The target is a 2Fe-2S ferredoxin-type domain-containing protein from Pelagomonadales: MMMRLARLAPRWRAGRVARPWGAPFSSEAQTVSITFIDQEGKETVVPATVGKTVLSAALASDIDIEAACGGELACSTCHVVLEPENYEKLGEPEEEEMDMLDLAFGLTKTSRLCCQIKVTPDLEGTKYTLPEEPAF

The starting design is a 77-residue minibinder: QIIKKIYKHIRKIIIQFRIAFELRRRYRRIRQNQNQNQNQQQQQQKQRRLKKLIIKIIKVLIRNIKEFLRFLRKILL

The site on the target combines loop residues (Glu66, Ala68, Cys69, Glu72 through Thr77, and Phe136) with a helical stretch, where Met100 and Leu103 sit beside the acidic Glu95, Glu96, Asp99 and Asp102. The binder lays two helices across this surface. All structures and binding outcomes here come from prediction, not from experiment. Each design is compared with the parent, meaning the best design up to that point.

R11P+E22Y is disfavored by the calculation. In the binder's first helix, Arg11 forms salt bridges with target Glu66 and Glu133 and leans on Phe136, while Glu22 touches target Leu103. The new design cannot be placed reliably. Proline removes the charge and tends to break helices, a plausible cause, though the tyrosine may contribute.

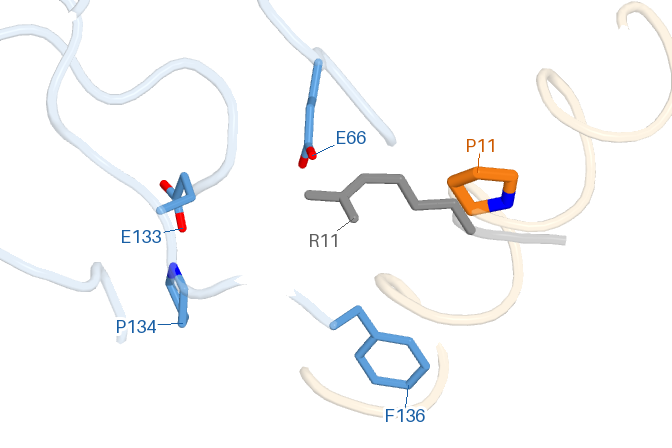
R11P near target Glu66, Glu133 and Phe136, with the old side chain gray, the new one orange and target residues blue. These views use one predicted model apiece and draw its polar contacts as dashes; only those that persist from model to model count as bonds in the text.

I19M+N64Q is predicted to be beneficial, and becomes the parent. Binder Ile19 lies against target Cys75 and Met100; the longer, more flexible methionine keeps Cys75 and trades Met100 for Ser76 and Leu103. In the second helix, Gln64 preserves the hydrogen bond from Asn64 to the backbone of target Ala68. Elsewhere, binder Arg11 loses Glu133 and Arg63 loses a hydrogen bond to target Cys69. Methionine's reach may explain the gain, but the credit belongs to the pair.

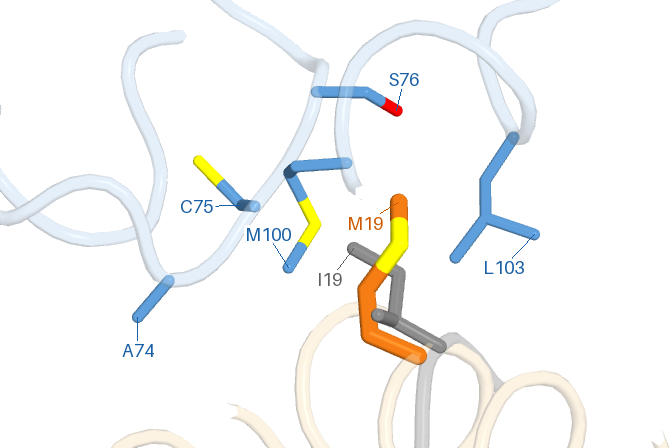
I19M with target Cys75, Ser76, Met100 and Leu103.

L23I is favored by the calculation and is carried forward too. Both side chains meet target Leu103 from the first helix, and the only contact change is that binder Met19 leaves Ser76. Isoleucine's branching may fit this hydrophobic spot better, but the contacts do not show why.

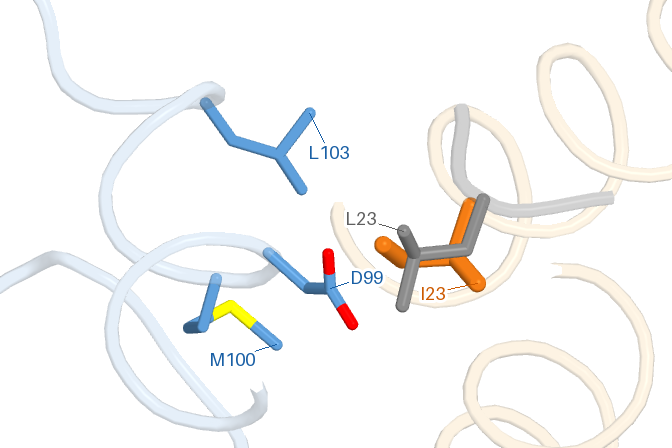
L23I beside target Asp99, Met100 and Leu103.

Q16E+I57K is predicted to be strongly deleterious, and yields no trustworthy complex. The parent's Gln16 hydrogen-bonds to the backbone of target Ala74, and its Ile57, on the second helix, rests against Ala74 and Met100. Glutamate cannot donate a hydrogen bond as glutamine can, and lysine brings charge to a nonpolar patch. Either could be responsible.

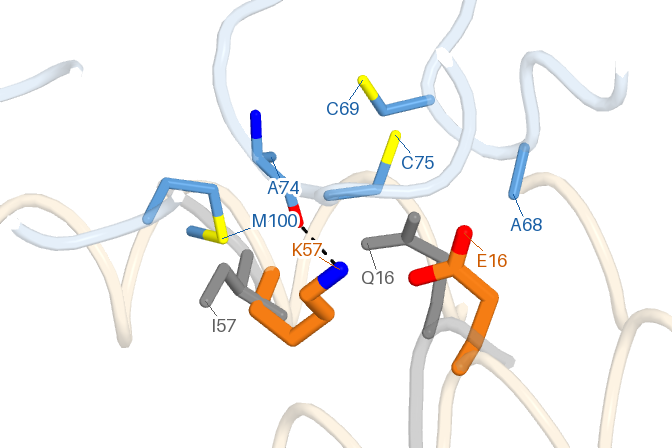
Q16E+I57K around target Ala68, Ala74, Cys75 and Met100.

K12M is predicted to be harmful. Methionine touches target Ala68 from the first helix just as lysine does, so the contacts leave this unexplained. Losing a positive charge near an acidic surface is one possibility.

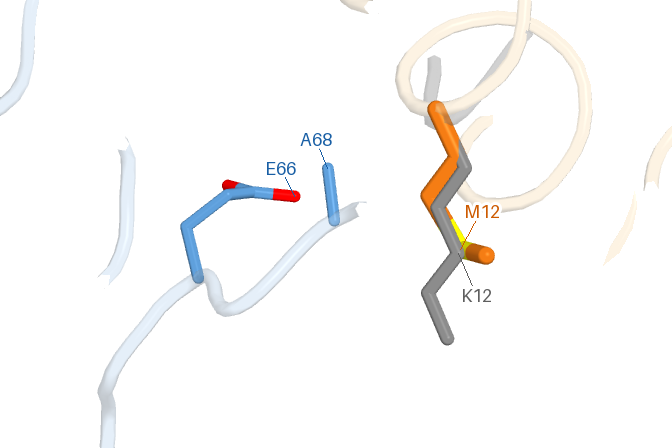
K12M next to target Glu66 and Ala68.

The calculation disfavors R11H+L53I. Histidine only grazes target Glu66, where Arg11 makes a salt bridge. On the second helix, Leu53 contacts target Met100, whereas isoleucine meets Asp99 instead. Binder Val60 picks up Glu72, but Ile14 loses Phe136. Giving up both an ion pair and a hydrophobic partner probably accounts for the decline.

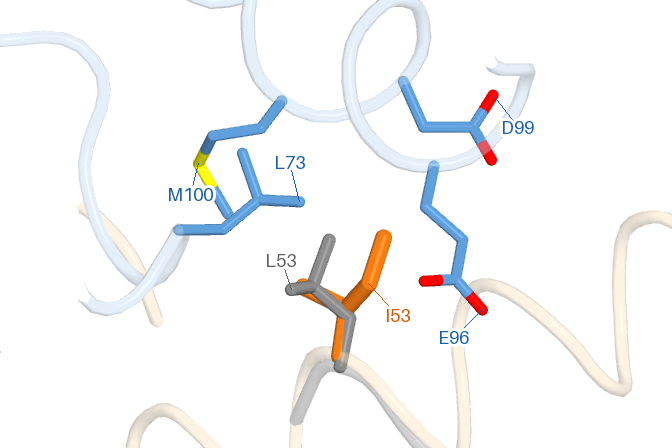
L53I among target Glu96, Asp99 and Met100.

Q16W+R49I is predicted to be very harmful, with no dependable binding geometry. Tryptophan puts a bulky ring where Gln16 bonds to the target's Ala74 backbone. Isoleucine removes the salt bridges that Arg49, on the second helix, makes with target Glu95 and Asp99. Crowding, lost charge pairing or both could be at work.

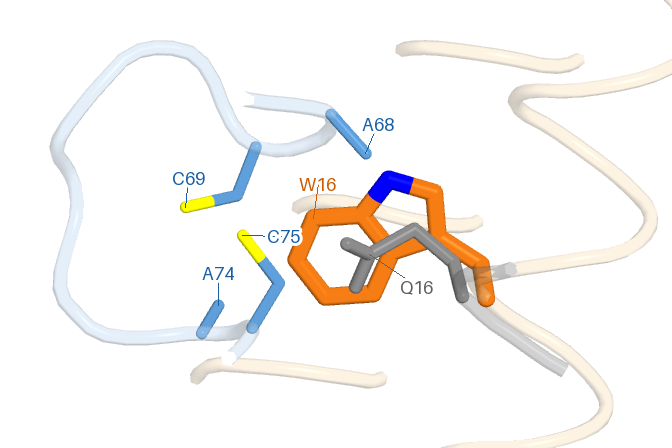
Q16W, laid onto the parent's pose, with target Ala68, Cys69, Ala74 and Cys75.

I15P+R63Q is heavily disfavored, and its placement is also uncertain. Binder Ile15 nestles among target Glu66, Ala68 and Thr77, and proline there would likely distort the first helix. Meanwhile, uncharged glutamine cannot reproduce the salt bridge from binder Arg63 to target Glu72. The two effects cannot be separated.

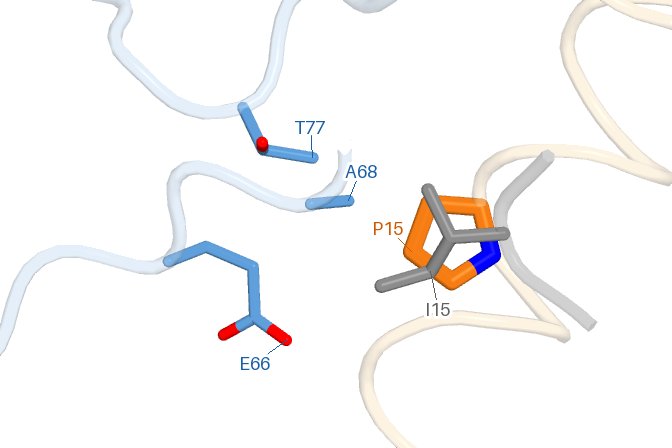
I15P facing target Glu66, Ala68 and Thr77.

M19R, on its own, is predicted to be highly deleterious. The parent's methionine lies between target Cys75 and Leu103, and with arginine no convincing complex emerges. Although the target is acidic, this pocket is largely nonpolar and probably cannot accommodate a large charged group.

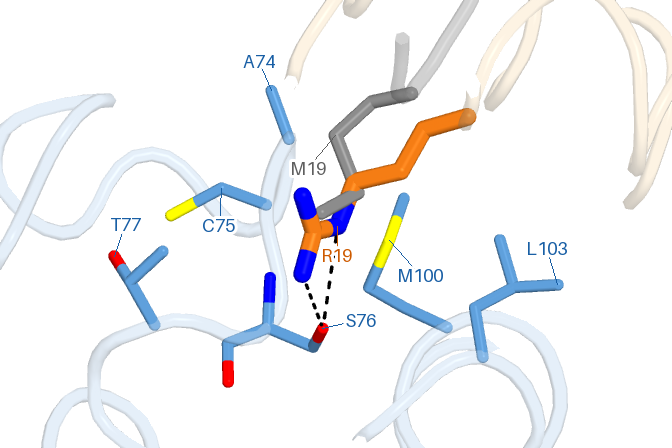
M19R near target Cys75, Met100 and Leu103.

M19I+R63K is disfavored by the calculation. Restoring isoleucine at binder position 19 swaps target Leu103 back for Met100, while Lys63 retains the salt bridge to Glu72, which binder Val60 now touches as well. This fits a preference for methionine at 19, although the lysine could share the cost.

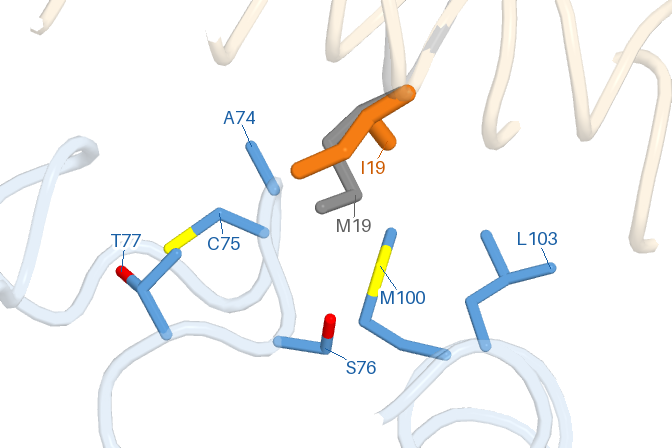
M19I with target Cys75, Met100 and Leu103.

I14L+L50V is predicted to be harmful. In the first helix, Ile14 touches target Phe136, but leucine finds no lasting partner. In the second, the shorter Val50 hardly reaches target Asp99, which Leu50 does contact. Binder Leu53 gains Asp99, apparently too little to make up for the losses.

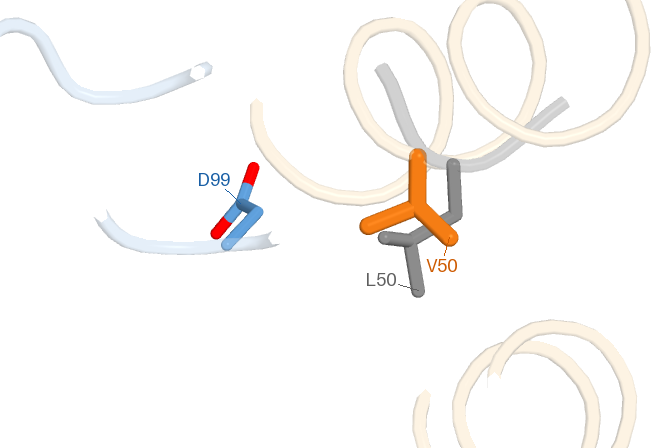
L50V opposite target Asp99.

I14R+L77Q is predicted to be helpful, and this design takes over as the parent. Arg14 exchanges isoleucine's nonpolar contact with target Phe136 for a hydrogen bond to that residue's backbone, and binder Ile15 and Arg18 now settle against Phe136 too. Position 77, at the binder's tail, has no consistent target contact before or after. The visible changes thus center on the arginine, though it is not tested alone.

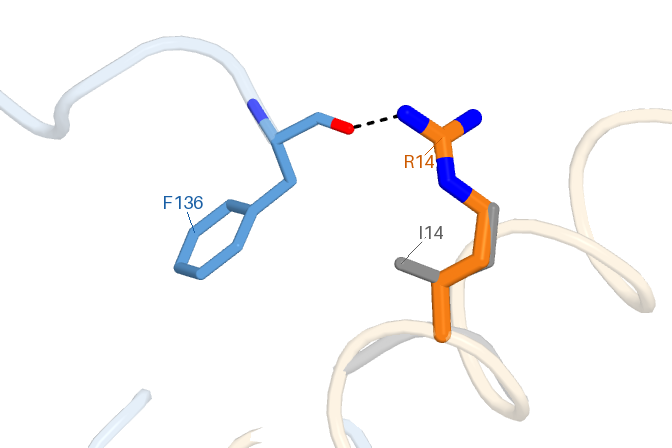
I14R beside target Phe136.

R11K+K56R is predicted to be neutral, so the parent stays. Lys11 keeps the salt bridge to target Glu66. On the second helix, Arg56 still touches target Ala74, moves lysine's backbone hydrogen bond from Glu72 to Leu73, and adds a salt bridge to Glu96. Binder Val60 and Arg63 gain contacts with target Glu72 and Cys69, respectively, while Arg14 and Arg18 lose theirs with Phe136. Gains and losses may simply cancel.

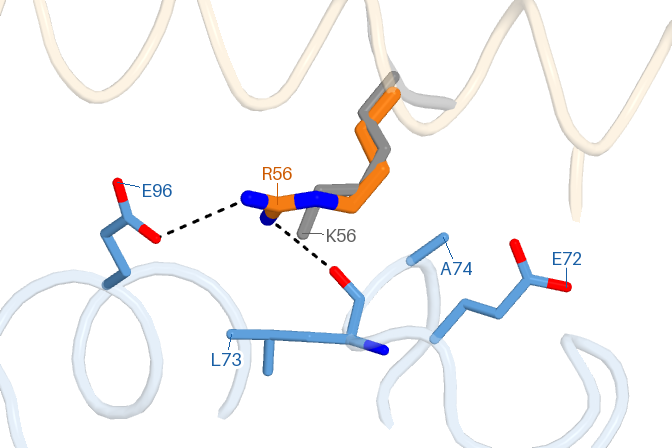
K56R with target Glu72, Leu73, Ala74 and Glu96.

The calculation strongly disfavors E22N+R49D. Asn22 keeps the contact with target Leu103, but Asp49 replaces the salt bridges to Glu95 and Asp99 with a negative charge close to Glu95. Binder Lys46 and Arg26 pair with those acids instead, and Arg14 and Ile15 let go of target Phe136. Repulsion from the charge reversal is the likeliest explanation, though the asparagine is not ruled out.

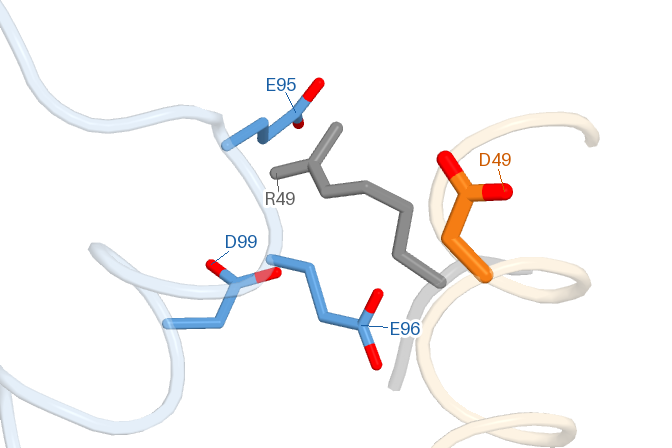
R49D facing target Glu95, Glu96 and Asp99.

N37A+K56R is predicted to be harmless but no improvement. Position 37 lies in the loop between the binder's helices and does not engage the target with either side chain. Arg56 again bonds to the Leu73 backbone and pairs with Glu96, and binder Val60 adds Glu72.

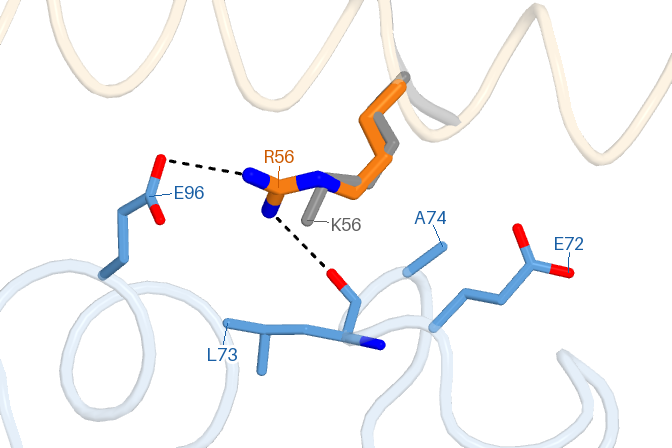
K56R, from N37A+K56R, near target Glu72, Leu73, Ala74 and Glu96.

K56R alone is predicted to be neutral, with the same contact changes. An extra salt bridge need not help, perhaps because exposed charges are already well satisfied by water. The result also suggests that R11K and N37A have little effect in the earlier pairs.

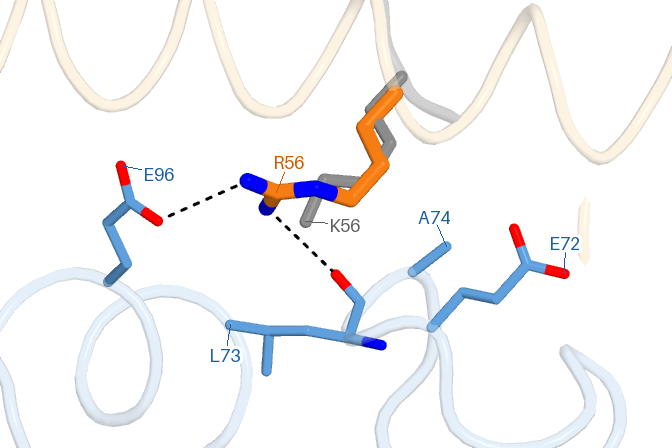
The single replacement K56R among target Glu72, Leu73, Ala74 and Glu96.

I57A+K74R is predicted to be deleterious. Where binder Ile57 covers target Ala74 and Met100, alanine only brushes Ala74. Binder position 74, late in the second helix, has no stable target partner as lysine or arginine. Gln16 gains some contact with target Ala74, but Arg14 loses its bond to Phe136 and Ile15 loses Thr77. The missing hydrophobic bulk at 57 is the probable cause.

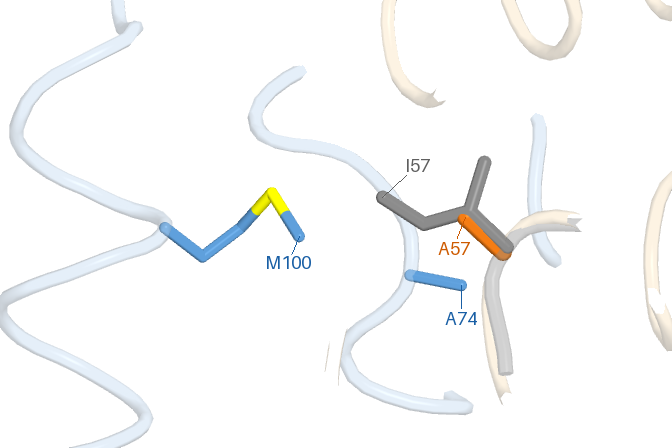
I57A opposite target Ala74 and Met100.

K56R+K74R is neither favored nor disfavored. Arg56 repeats its contacts with target Leu73, Ala74 and Glu96, Arg74 stays clear of the interface, and binder Arg18 slips off Phe136. Since K74R is tolerated here, I57A looks more firmly responsible for the preceding decline.

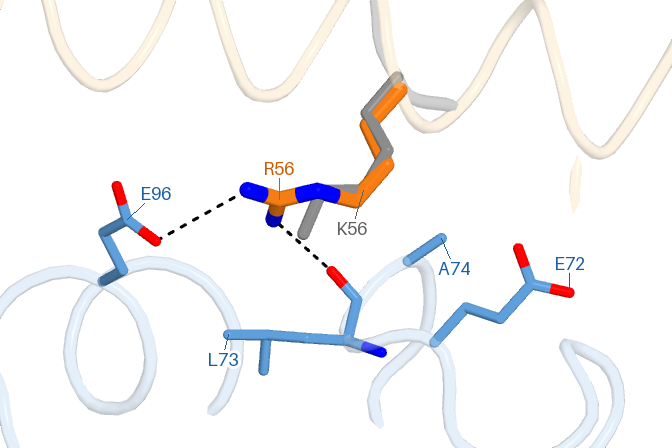
K56R, from K56R+K74R, with target Glu72, Leu73, Ala74 and Glu96.

The best design overall carries I14R+I19M+L23I+N64Q+L77Q. The calculation favors it over the start by a wide margin and models its interface with confidence: QIIKKIYKHIRKIRIQFRMAFEIRRRYRRIRQNQNQNQNQQQQQQKQRRLKKLIIKIIKVLIRQIKEFLRFLRKILQ

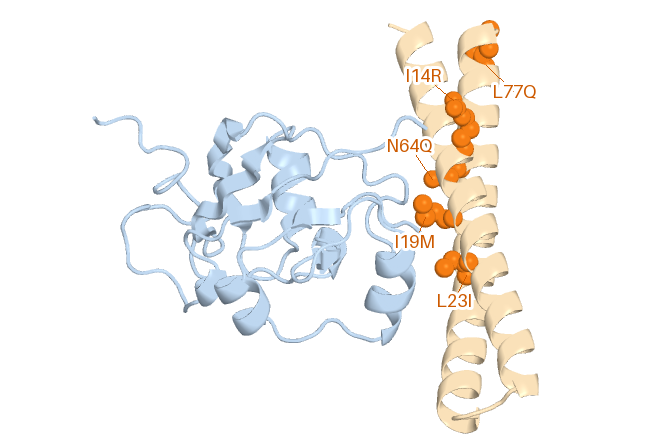
The final complex, with the target pale blue, the binder pale orange and side chains that differ from the start as orange spheres.

For this target, the predictions favor a hydrophobic center bordered by positive charge. The center uses binder Met19 against target Cys75 and Leu103, Ile23 against Leu103, Leu53 against Met100, and Ile57 across Ala74 and Met100, with Ile15 and Val60 on the target's loop. Around it, binder Arg11, Arg26, Arg49 and Arg63 pair with target Glu66, Asp102, Glu95 and Asp99, and Glu72, in that order. Lysine appears to serve at 11 as well, and it is preferred to methionine at 12. Hydrogen-bond donors at binder positions 14, 16, 56 and 64 reach the target's backbone, with lysine and arginine about equal at 56.

The clearest thing to avoid is arginine at 19. Evidence from paired replacements also argues against charge or a small side chain at 57, loss of the positive charge at 49, glutamate or tryptophan at 16, and proline in the first helix.